# Changing a two-helix minibinder against a bacterial DUF1795 protein

The target was a bacterial DUF1795 domain-containing protein, possibly a single domain of it. The site covered a face of beta strands, the helices beside them and several surrounding loops.

Target sequence: MQRKKMFTKNKNKKAPLPGGTILLNKLFEMKLPPDWTDQSIYRFEGPEEDGIRHNIYLNIEHNVESGDIIEYAQKNMNAVAQELQGYEELKQGQVTLTNGIPAFEVVYKWCPVEDREVYQRVVYVLIRHTGYILTATFSKKSWKTYGPVVNKILMSFSVPRFGER

Starting binder, 63 residues: MSREEFLEKLAEALIPQIKKFLKRIEDVLNSGDGGDKKKKIKKILKTAKNVIIIFLQIFHKYL

This is the structural model for those sequences.
């Protein structure tokens, strides 16, 4: 099944596929039946500096029941926070991404190991019934040095065709 | 604390986290509460996934 040509028997040959075919990152493509959903989790890494490497996870949730980004984000974060030793929320609130997409941010720290804090910044985006959860992790030291750079990356997140309409 | 020592302790901390989620699933399965076990288990697994991803992020930062 070709992504754009499965049902194109017309002169244009560019007509969208009915029912949709779920694709694909920059490195590969794969044909999925219309009733399959992409449940991928993405991890992005920065360059190594001083023996550490910053990364960002993107988790995508489908069929989110909430229509309210604040409710969605807080329900998700509250469930996770109960599991994190030494959890301390540092801030939360609504933010607007660089391209105008509304988002909700939570910044917290916790102690995965005794006497060692990690800092995490989470950005939630809810568009229709699809939730996007971006998470970045920092040490106490790297929070100050790399936090702004990584935050800029998080704020650049976009969904194709957002605002179309 | 050295990087290797931190990673080792982080791996050790993951064990009780996994055991907590397994215990919660067991409790749901053994409860007399009838009609919503699937929904409760799905919620536990979603939280477990999110916590495991957090641990992986920390591992990947230092590996």
């Amino acid at each position: 099944m070709q992504r754009k040509k499965m049902f194109t028997k017309n002169k244009n040959k560019k007509a969208p596929l009915p029912g949709g075919t779920i694709l694909l990152n920059k490195l590969f493509e794969m044909k999925l039946p219309p009733d399959w959903t992409d449940q991928s989790i993405y991890r992005f890494e920065g360059p190594e500096e001083d023996g550490i490497r910053h990364n960002i996870y993107l988790n995508i949730e489908h069929n989110v029941e909430s229509g309210d980004i604040i409710e969605y984000a807080q329900k998700n974060m509250n469930a996770v926070a109960q599991e994190l030793q030494g959890y301390e929320e540092l801030k939360q609130g609504q933010v607007t991404l660089t391209n105008g997409i509304p988002a909700f941010e939570v910044v917290y720290k916790w102690c995965p190991v005794e006497d060692r804090e990690v800092y995490q910044r989470v950005v939630y985006v809810l568009i229709r019934h699809t939730g996007y959860i971006l998470t970045a992790t920092f040490s106490k030291k790297s929070w100050k040095t790399y936090g702004p750079v990584v935050n800029k990356i998080l704020m650049s997140f976009s969904v194709p065709r957002f605002g179309e309409r | 604390m050295s990087r290797e020592e931190f990673l080792e302790k982080l791996a050790e901390a993951l064990i009780p986290q996994i055991k907590k989620f397994l215990k919660r699933i067991e409790d749901v399965l053994n409860s007399g509460d009838g009609g919503d076990k699937k929904k409760k288990i799905k919620k536990i697994l979603k939280t477990a996934k999110n916590v495991i991803i957090i641990f992986l992020q920390i591992f990947h930062k230092y590996l």

The binder's second helix lay across the strands, while its first reached a target helix and the loop around target V113. Each step was made on the baseline, meaning the best design so far, and compared with it. All structures and binding effects here were computed by structure prediction, not measured.

## Step 1: M1Y

M1Y was predicted to be harmless, but no help. Methionine at the binder's N-terminus had rested against target V113. Tyrosine kept that contact, reached target R116 and hydrogen-bonded to the backbone of target E114. A chain end may be too mobile to profit from such additions. The baseline stayed.

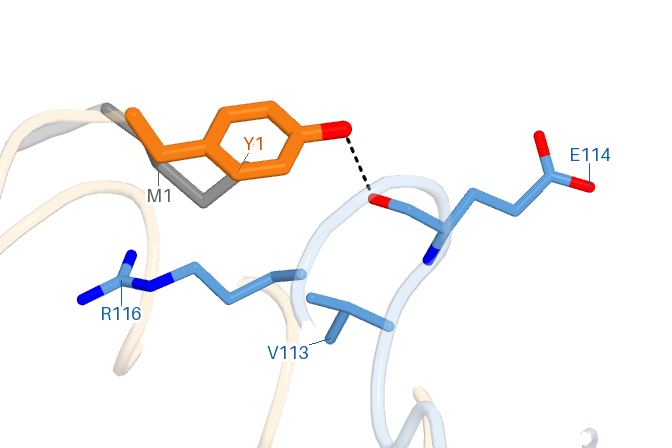
M1Y beside target V113, E114 and R116, with the old side chain gray, the new one orange and target residues blue. Each close-up shows one of several predicted models, with close polar atoms joined by dashes; the text follows the consensus of the predictions, so the two can differ.

## Step 2: K61P and Y62L

K61P with Y62L came out behind in the prediction, and the binder could not be placed reliably. Both original residues had touched target I52, and binder K61 had formed a backbone hydrogen bond with target R53. Proline lacks a backbone NH and distorts helices, making it a plausible culprit, though it was not tested alone.

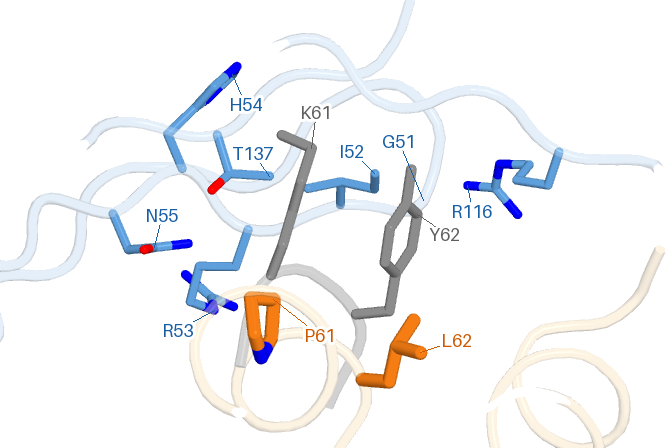
K61P and Y62L near target I52, R53 and H54.

## Step 3: K46R, T47V and Q57S

Together, K46R, T47V and Q57S were predicted to stabilize the complex and became the baseline. Arginine preserved the salt bridge to target E61, and valine touched target A79 where threonine had met E83. Serine gave up glutamine's contacts with target T135, kept those with N55 and Y57, and hydrogen-bonded to T137.

Binder K49, N50 and I53 also picked up target N59. A smaller residue at 57 may have let the helix settle against the strands, but the three changes shared the credit.

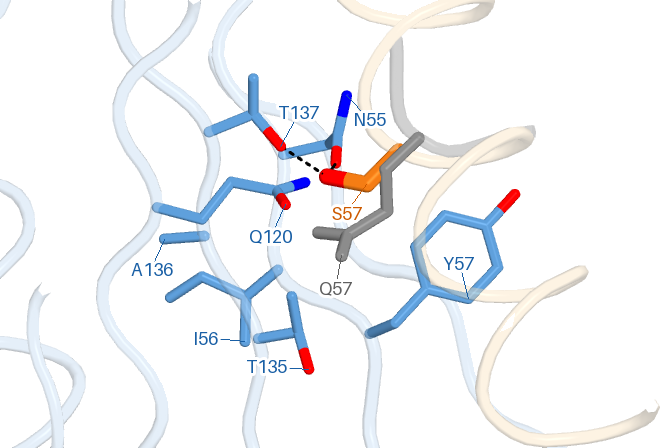
Q57S among target N55, Y57, T135 and T137.

## Step 4: R3Y, K49Y and I53T

The combination of R3Y, K49Y and I53T fell far behind in the prediction, with no dependable binding position. Binder R3 had hydrogen-bonded to the backbone of target G51. Binder K49 and I53 had both contacted target I41 and N59, with I53 also covering Y57. A bulky ring beside a smaller, more polar threonine may have spoiled that fit.

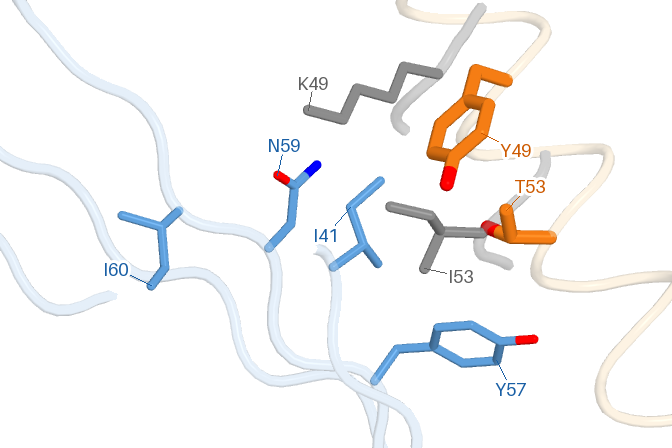
I53T and K49Y near target I41, Y57 and N59.

## Step 5: F6I and R24Y

F6I plus R24Y was predicted to be harmful, leaving the binder's placement uncertain. The phenylalanine had leaned on target V113 and R116, and the arginine had formed a salt bridge with target E83. Losing either the ring or the charge could have loosened the first helix.

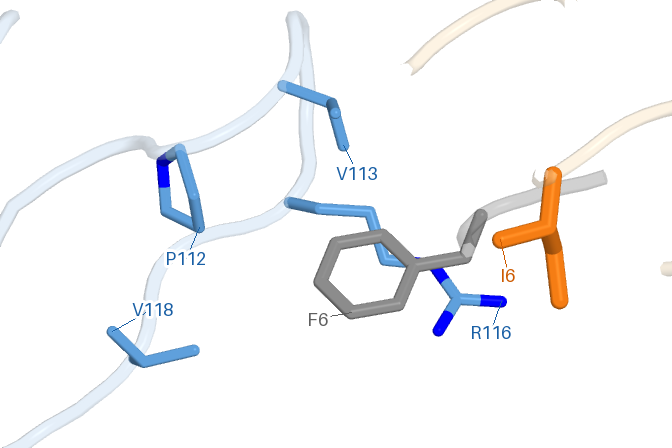
F6I beside target P112, V113 and R116.

## Step 6: K61F

On its own, K61F came out far ahead in the prediction and was carried forward. Lysine, near the end of the binder's second helix, had hydrogen-bonded to target H54, S142 and the T137 backbone. Phenylalanine gave up those bonds and nestled among target I52, H54, T137, F138 and S139, keeping the backbone bond to R53. This pocket apparently preferred a flat ring to a flexible, charged chain that is costly to bury.

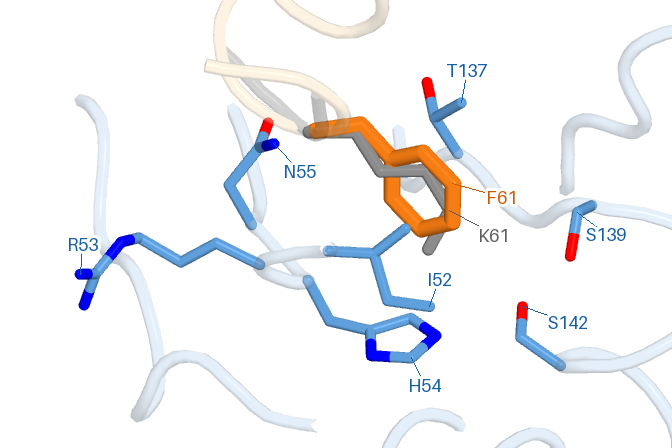
K61F among target I52, H54, T137 and S139.

## Step 7: S57N and F61Q

S57N and F61Q were predicted to destabilize the complex severely. Asparagine kept serine's hydrogen bonds and added one to the target T135 backbone. Glutamine bonded to the target T137 backbone but lost the ring's contacts with H54, F138 and S139. The added hydrogen bonds seemingly could not make up for an emptier pocket, though crowding at 57 may also have contributed.

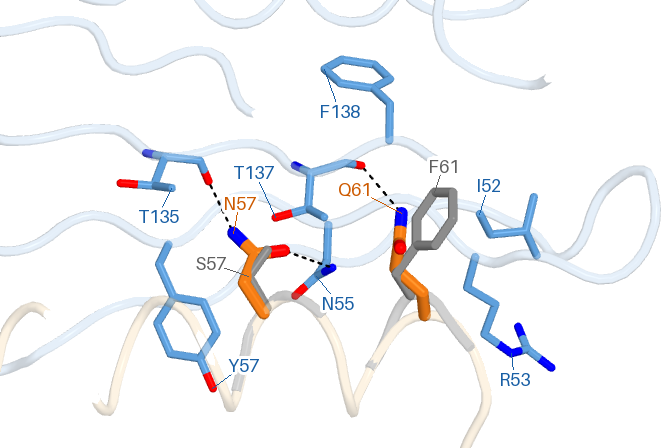
F61Q and S57N near target N55, T135, T137 and F138.

## Step 8: E26K, N50L and F61H

E26K, N50L and F61H together came out level in the prediction, so the baseline stood. Binder position 26 had no lasting target contact either way. Leucine traded asparagine's hydrogen bonds to target N59 and E61 for packing against N59, V80 and I133.

Histidine retained most of phenylalanine's neighbors and hydrogen-bonded to the backbone of target T137 and S139. That suggested ring shape mattered here, although leucine could have masked a loss.

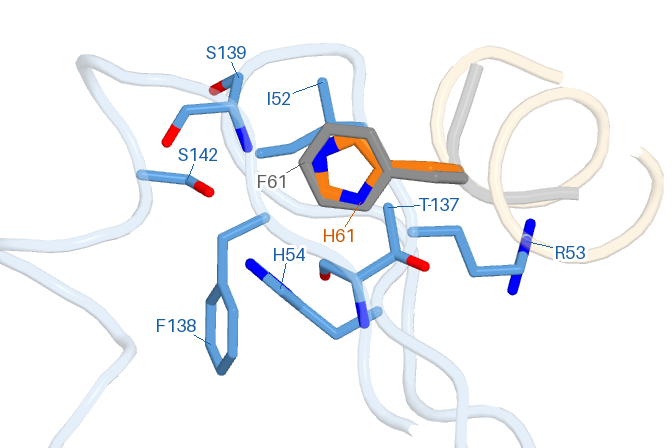
F61H among target I52, H54, T137 and F138.

## Step 9: F6D and F61R

F6D with F61R was predicted to be very harmful. Aspartate replaced packing against target V113 and R116 with a salt bridge to R116. Arginine left the pocket for target E48 and the G51 backbone, and the bond to target R53 disappeared. Exposed salt bridges compete with water, and these were probably poor substitutes for the rings.

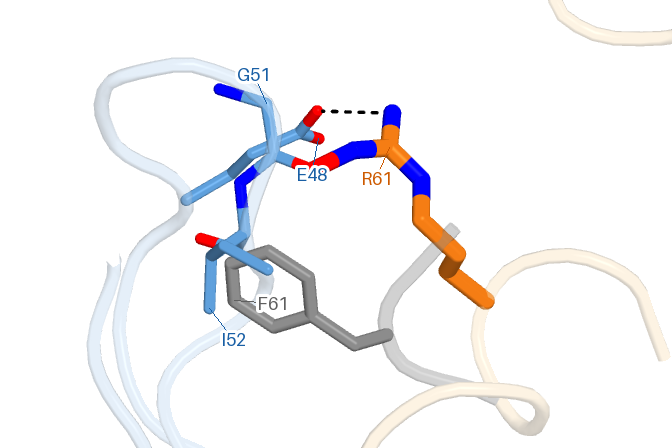
F61R near target E48, G51 and I52, with the old binder laid onto the new pose.

## Step 10: R24K, K49L and F61N

The prediction put R24K, K49L and F61N behind the baseline. Lysine at 24 maintained the salt bridge to target E83, while leucine at 49 kept target I41 but lost N59. Asparagine hydrogen-bonded to target N55 and the T137 backbone, yet no longer reached H54, F138 or S139. Both sets of lost contacts were plausible causes.

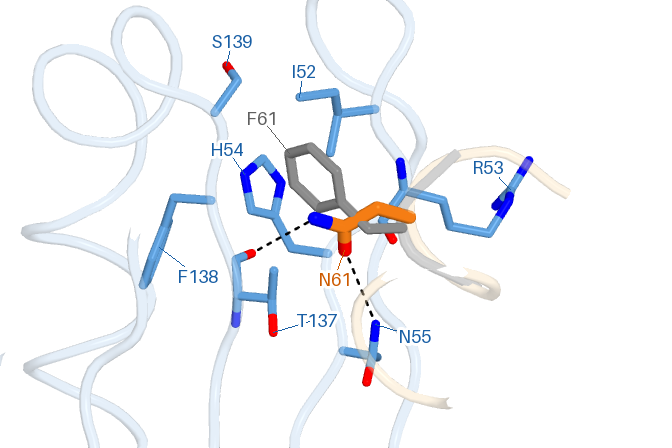
F61N near target I52, H54, N55 and T137.

## Step 11: K9L and I58L

K9L and I58L were predicted to destabilize the complex. Position 9 still touched target V113, and position 58 still met target W110, P112 and V118, so the direct contacts did not explain the result. Elsewhere, binder R3 lost target E48 and G51, and binder L10 lost P112, hinting that the first helix had shifted.

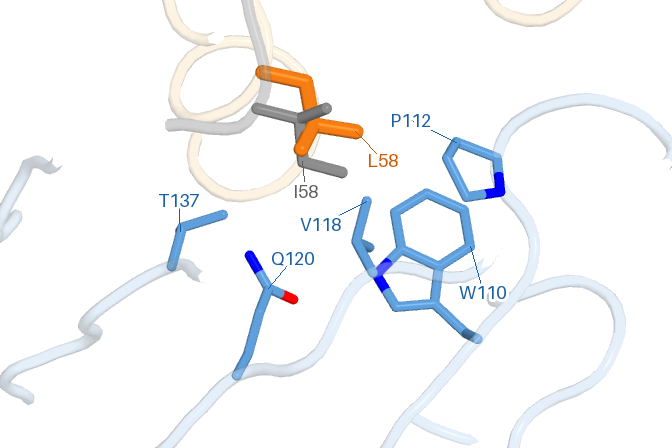
I58L against target W110, P112 and V118.

## Step 12: K20R and I58F

Pairing K20R with I58F was also predicted to be harmful. Arginine kept the salt bridge to target E83, and phenylalanine added target T137 to isoleucine's neighbors. Binder R3 and L10 lost the same contacts as in step 11. Isoleucine's branched shape may suit this hydrophobic patch best, though neither replacement at 58 was tested alone.

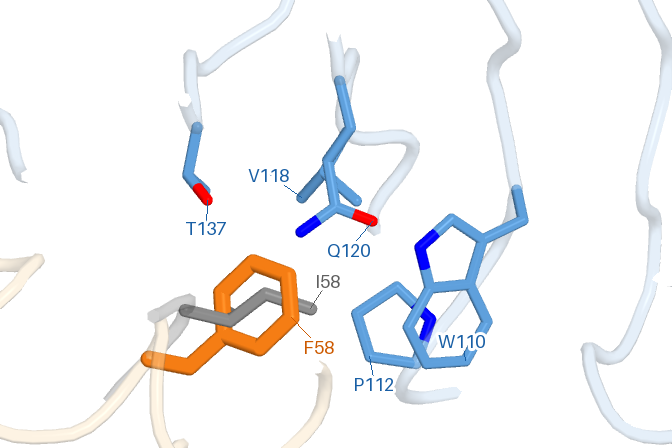
I58F near target W110, P112, V118 and T137.

## Step 13: A13Y

A13Y came out behind in the prediction. Alanine in the first helix had only grazed target P112. Tyrosine reached target W110 and Q85 and hydrogen-bonded to the E83 and Q85 backbone. Meanwhile, binder Q17 lost its hydrogen bond to target E83, and binder N50 lost its bond to target E61. The ring may have nudged the binder out of position.

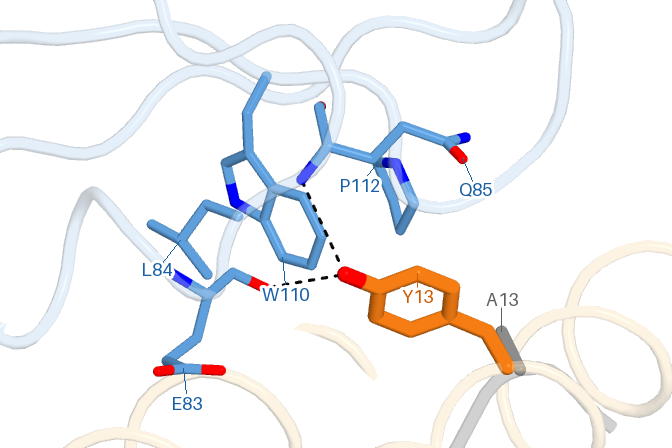
A13Y near target E83, Q85, W110 and P112.

## Step 14: F6Y, R46Y and Y62W

The aromatic trio F6Y, R46Y and Y62W was predicted to be harmful. Position 6 kept target V113 and R116, and tryptophan spread from target I52 to R116 and S139. Tyrosine at 46 exchanged the salt bridge with target E61 for hydrogen bonds to E61 and N76. The lost charge was one possible cause.

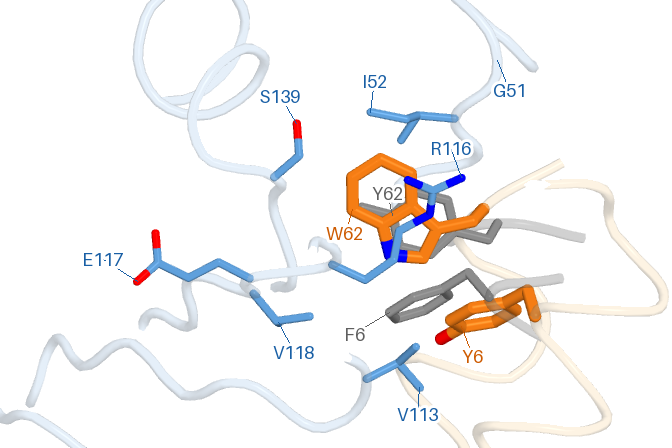
Y62W and F6Y near target I52, V113, R116 and S139.

## Step 15: F6Y and H60Q

F6Y with H60Q trailed the baseline in the prediction. Tyrosine again matched phenylalanine's contacts, while glutamine stayed against target R43 and added a hydrogen bond to it. Binder K49 and N50 lost some contact with target N59 and E61, respectively, but the changed residues themselves offered no clear explanation.

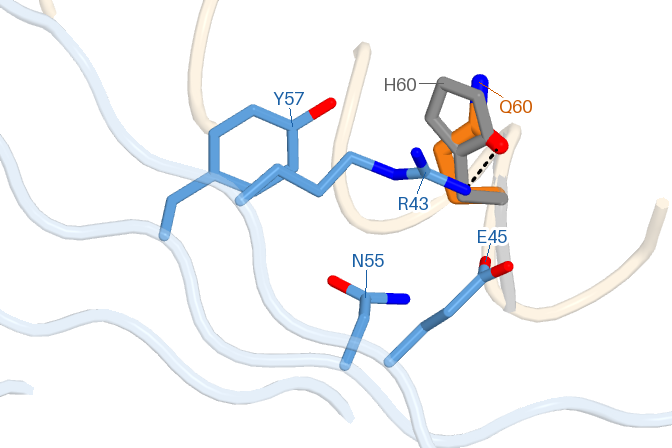
H60Q near target R43, N55 and Y57.

## Step 16: F21R, I54V and L56I

F21R, I54V and L56I were predicted to destabilize the complex, although arginine gained a salt bridge to target E83. Valine still touched target L84 and W110, adding a backbone bond to Q120, and position 56 still touched target Y57. The shorter valine may have packed less snugly, or losing the ring at 21 may have weakened the binder's own core.

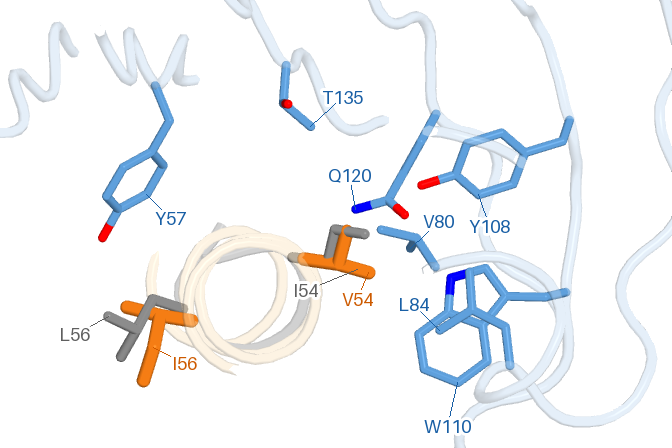
I54V and L56I near target Y57, L84, W110 and Q120.

## Step 17: Y62E

By itself, Y62E was predicted to be harmful. Tyrosine near the binder's C-terminus had covered target I52, whereas glutamate left it for a salt bridge with target R116. Shielding that hydrophobic side chain was probably worth more than an exposed charge pair.

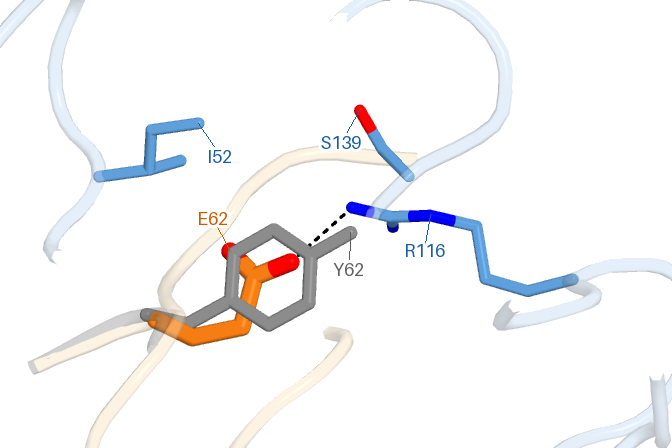
Y62E near target I52, R116 and S139.

## Step 18: I41V and N50Q

I41V and N50Q were predicted to be helpful and formed the new baseline. Binder position 41 made no persistent target contact before or after. Glutamine at 50 kept target N59 and V80 and switched a hydrogen bond from target E61 to T135. Binder K39 also gained a salt bridge to target E65, and binder I54 a backbone bond to target Q120. Glutamine's longer reach was a plausible reason, but an indirect effect of valine remained possible.

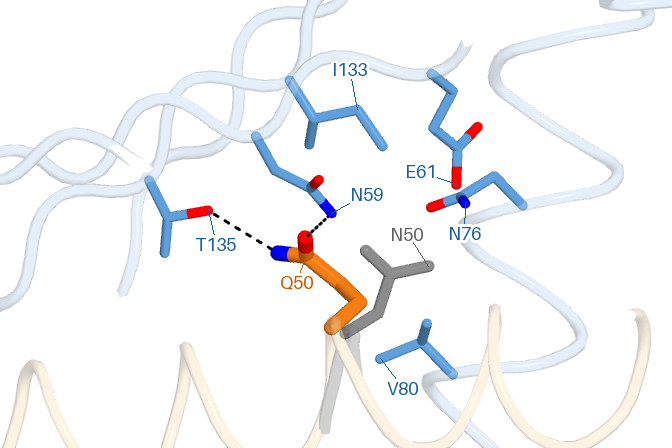
N50Q among target N59, E61, V80 and T135.

## Step 19: A13P

A13P finished behind in the prediction. Like alanine, proline only brushed target P112. Binder V47 gained target V80, but binder I58 lost P112. Proline may have bent the first helix and disturbed the packing beside it.

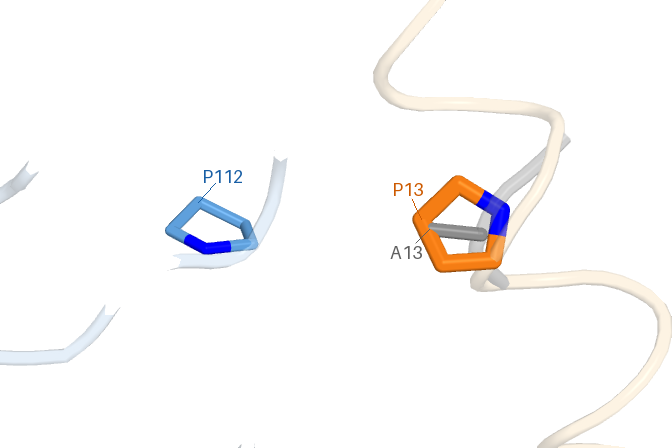
A13P beside target P112.

## The resulting design and what the target favors

The best design came from step 18 and carried I41V, K46R, T47V, N50Q, Q57S and K61F. It came out far ahead of the start in the prediction, with a confidently modelled interface.

Final sequence: MSREEFLEKLAEALIPQIKKFLKRIEDVLNSGDGGDKKKKVKKILRVAKQVIIIFLSIFHFYL

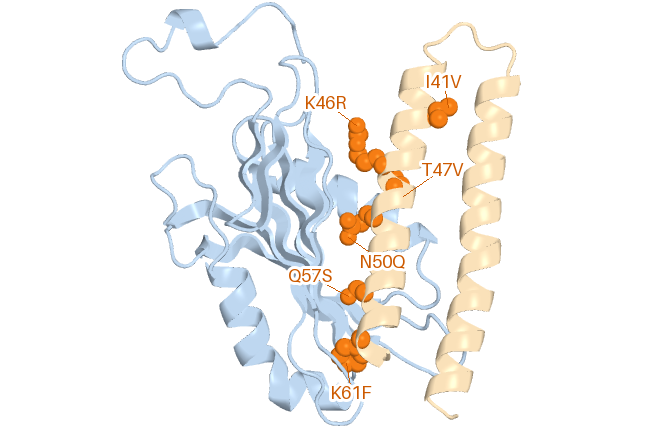
The final complex, with the target pale blue, the binder pale orange and side chains that differ from the start as orange spheres.

The predictions most clearly favored a ring at binder position 61, in the pocket formed by target I52, H54, T137, F138 and S139. Phenylalanine gave a large gain alone, and histidine was tolerated alongside other changes. The best design also kept hydrophobic I53 against target I41 and Y57, I54 and I58 around target W110, F6 against target V113, and Y62 over target I52.

Along the strands, the favored combinations had a small polar residue at binder 57, facing target N55 and T137, and a longer one at 50, reaching target N59 and T135. Positive side chains stayed at binder 20 and 24 near target E83, and at 46 near target E61, though their individual value was not isolated.

The predictions argued against proline within the helices, bulk at binder 13, non-aromatic polar or charged residues at 61, and trading aromatic packing for exposed salt bridges. Extra contacts alone were a poor guide, and preserving the fit of both helices appeared to matter more.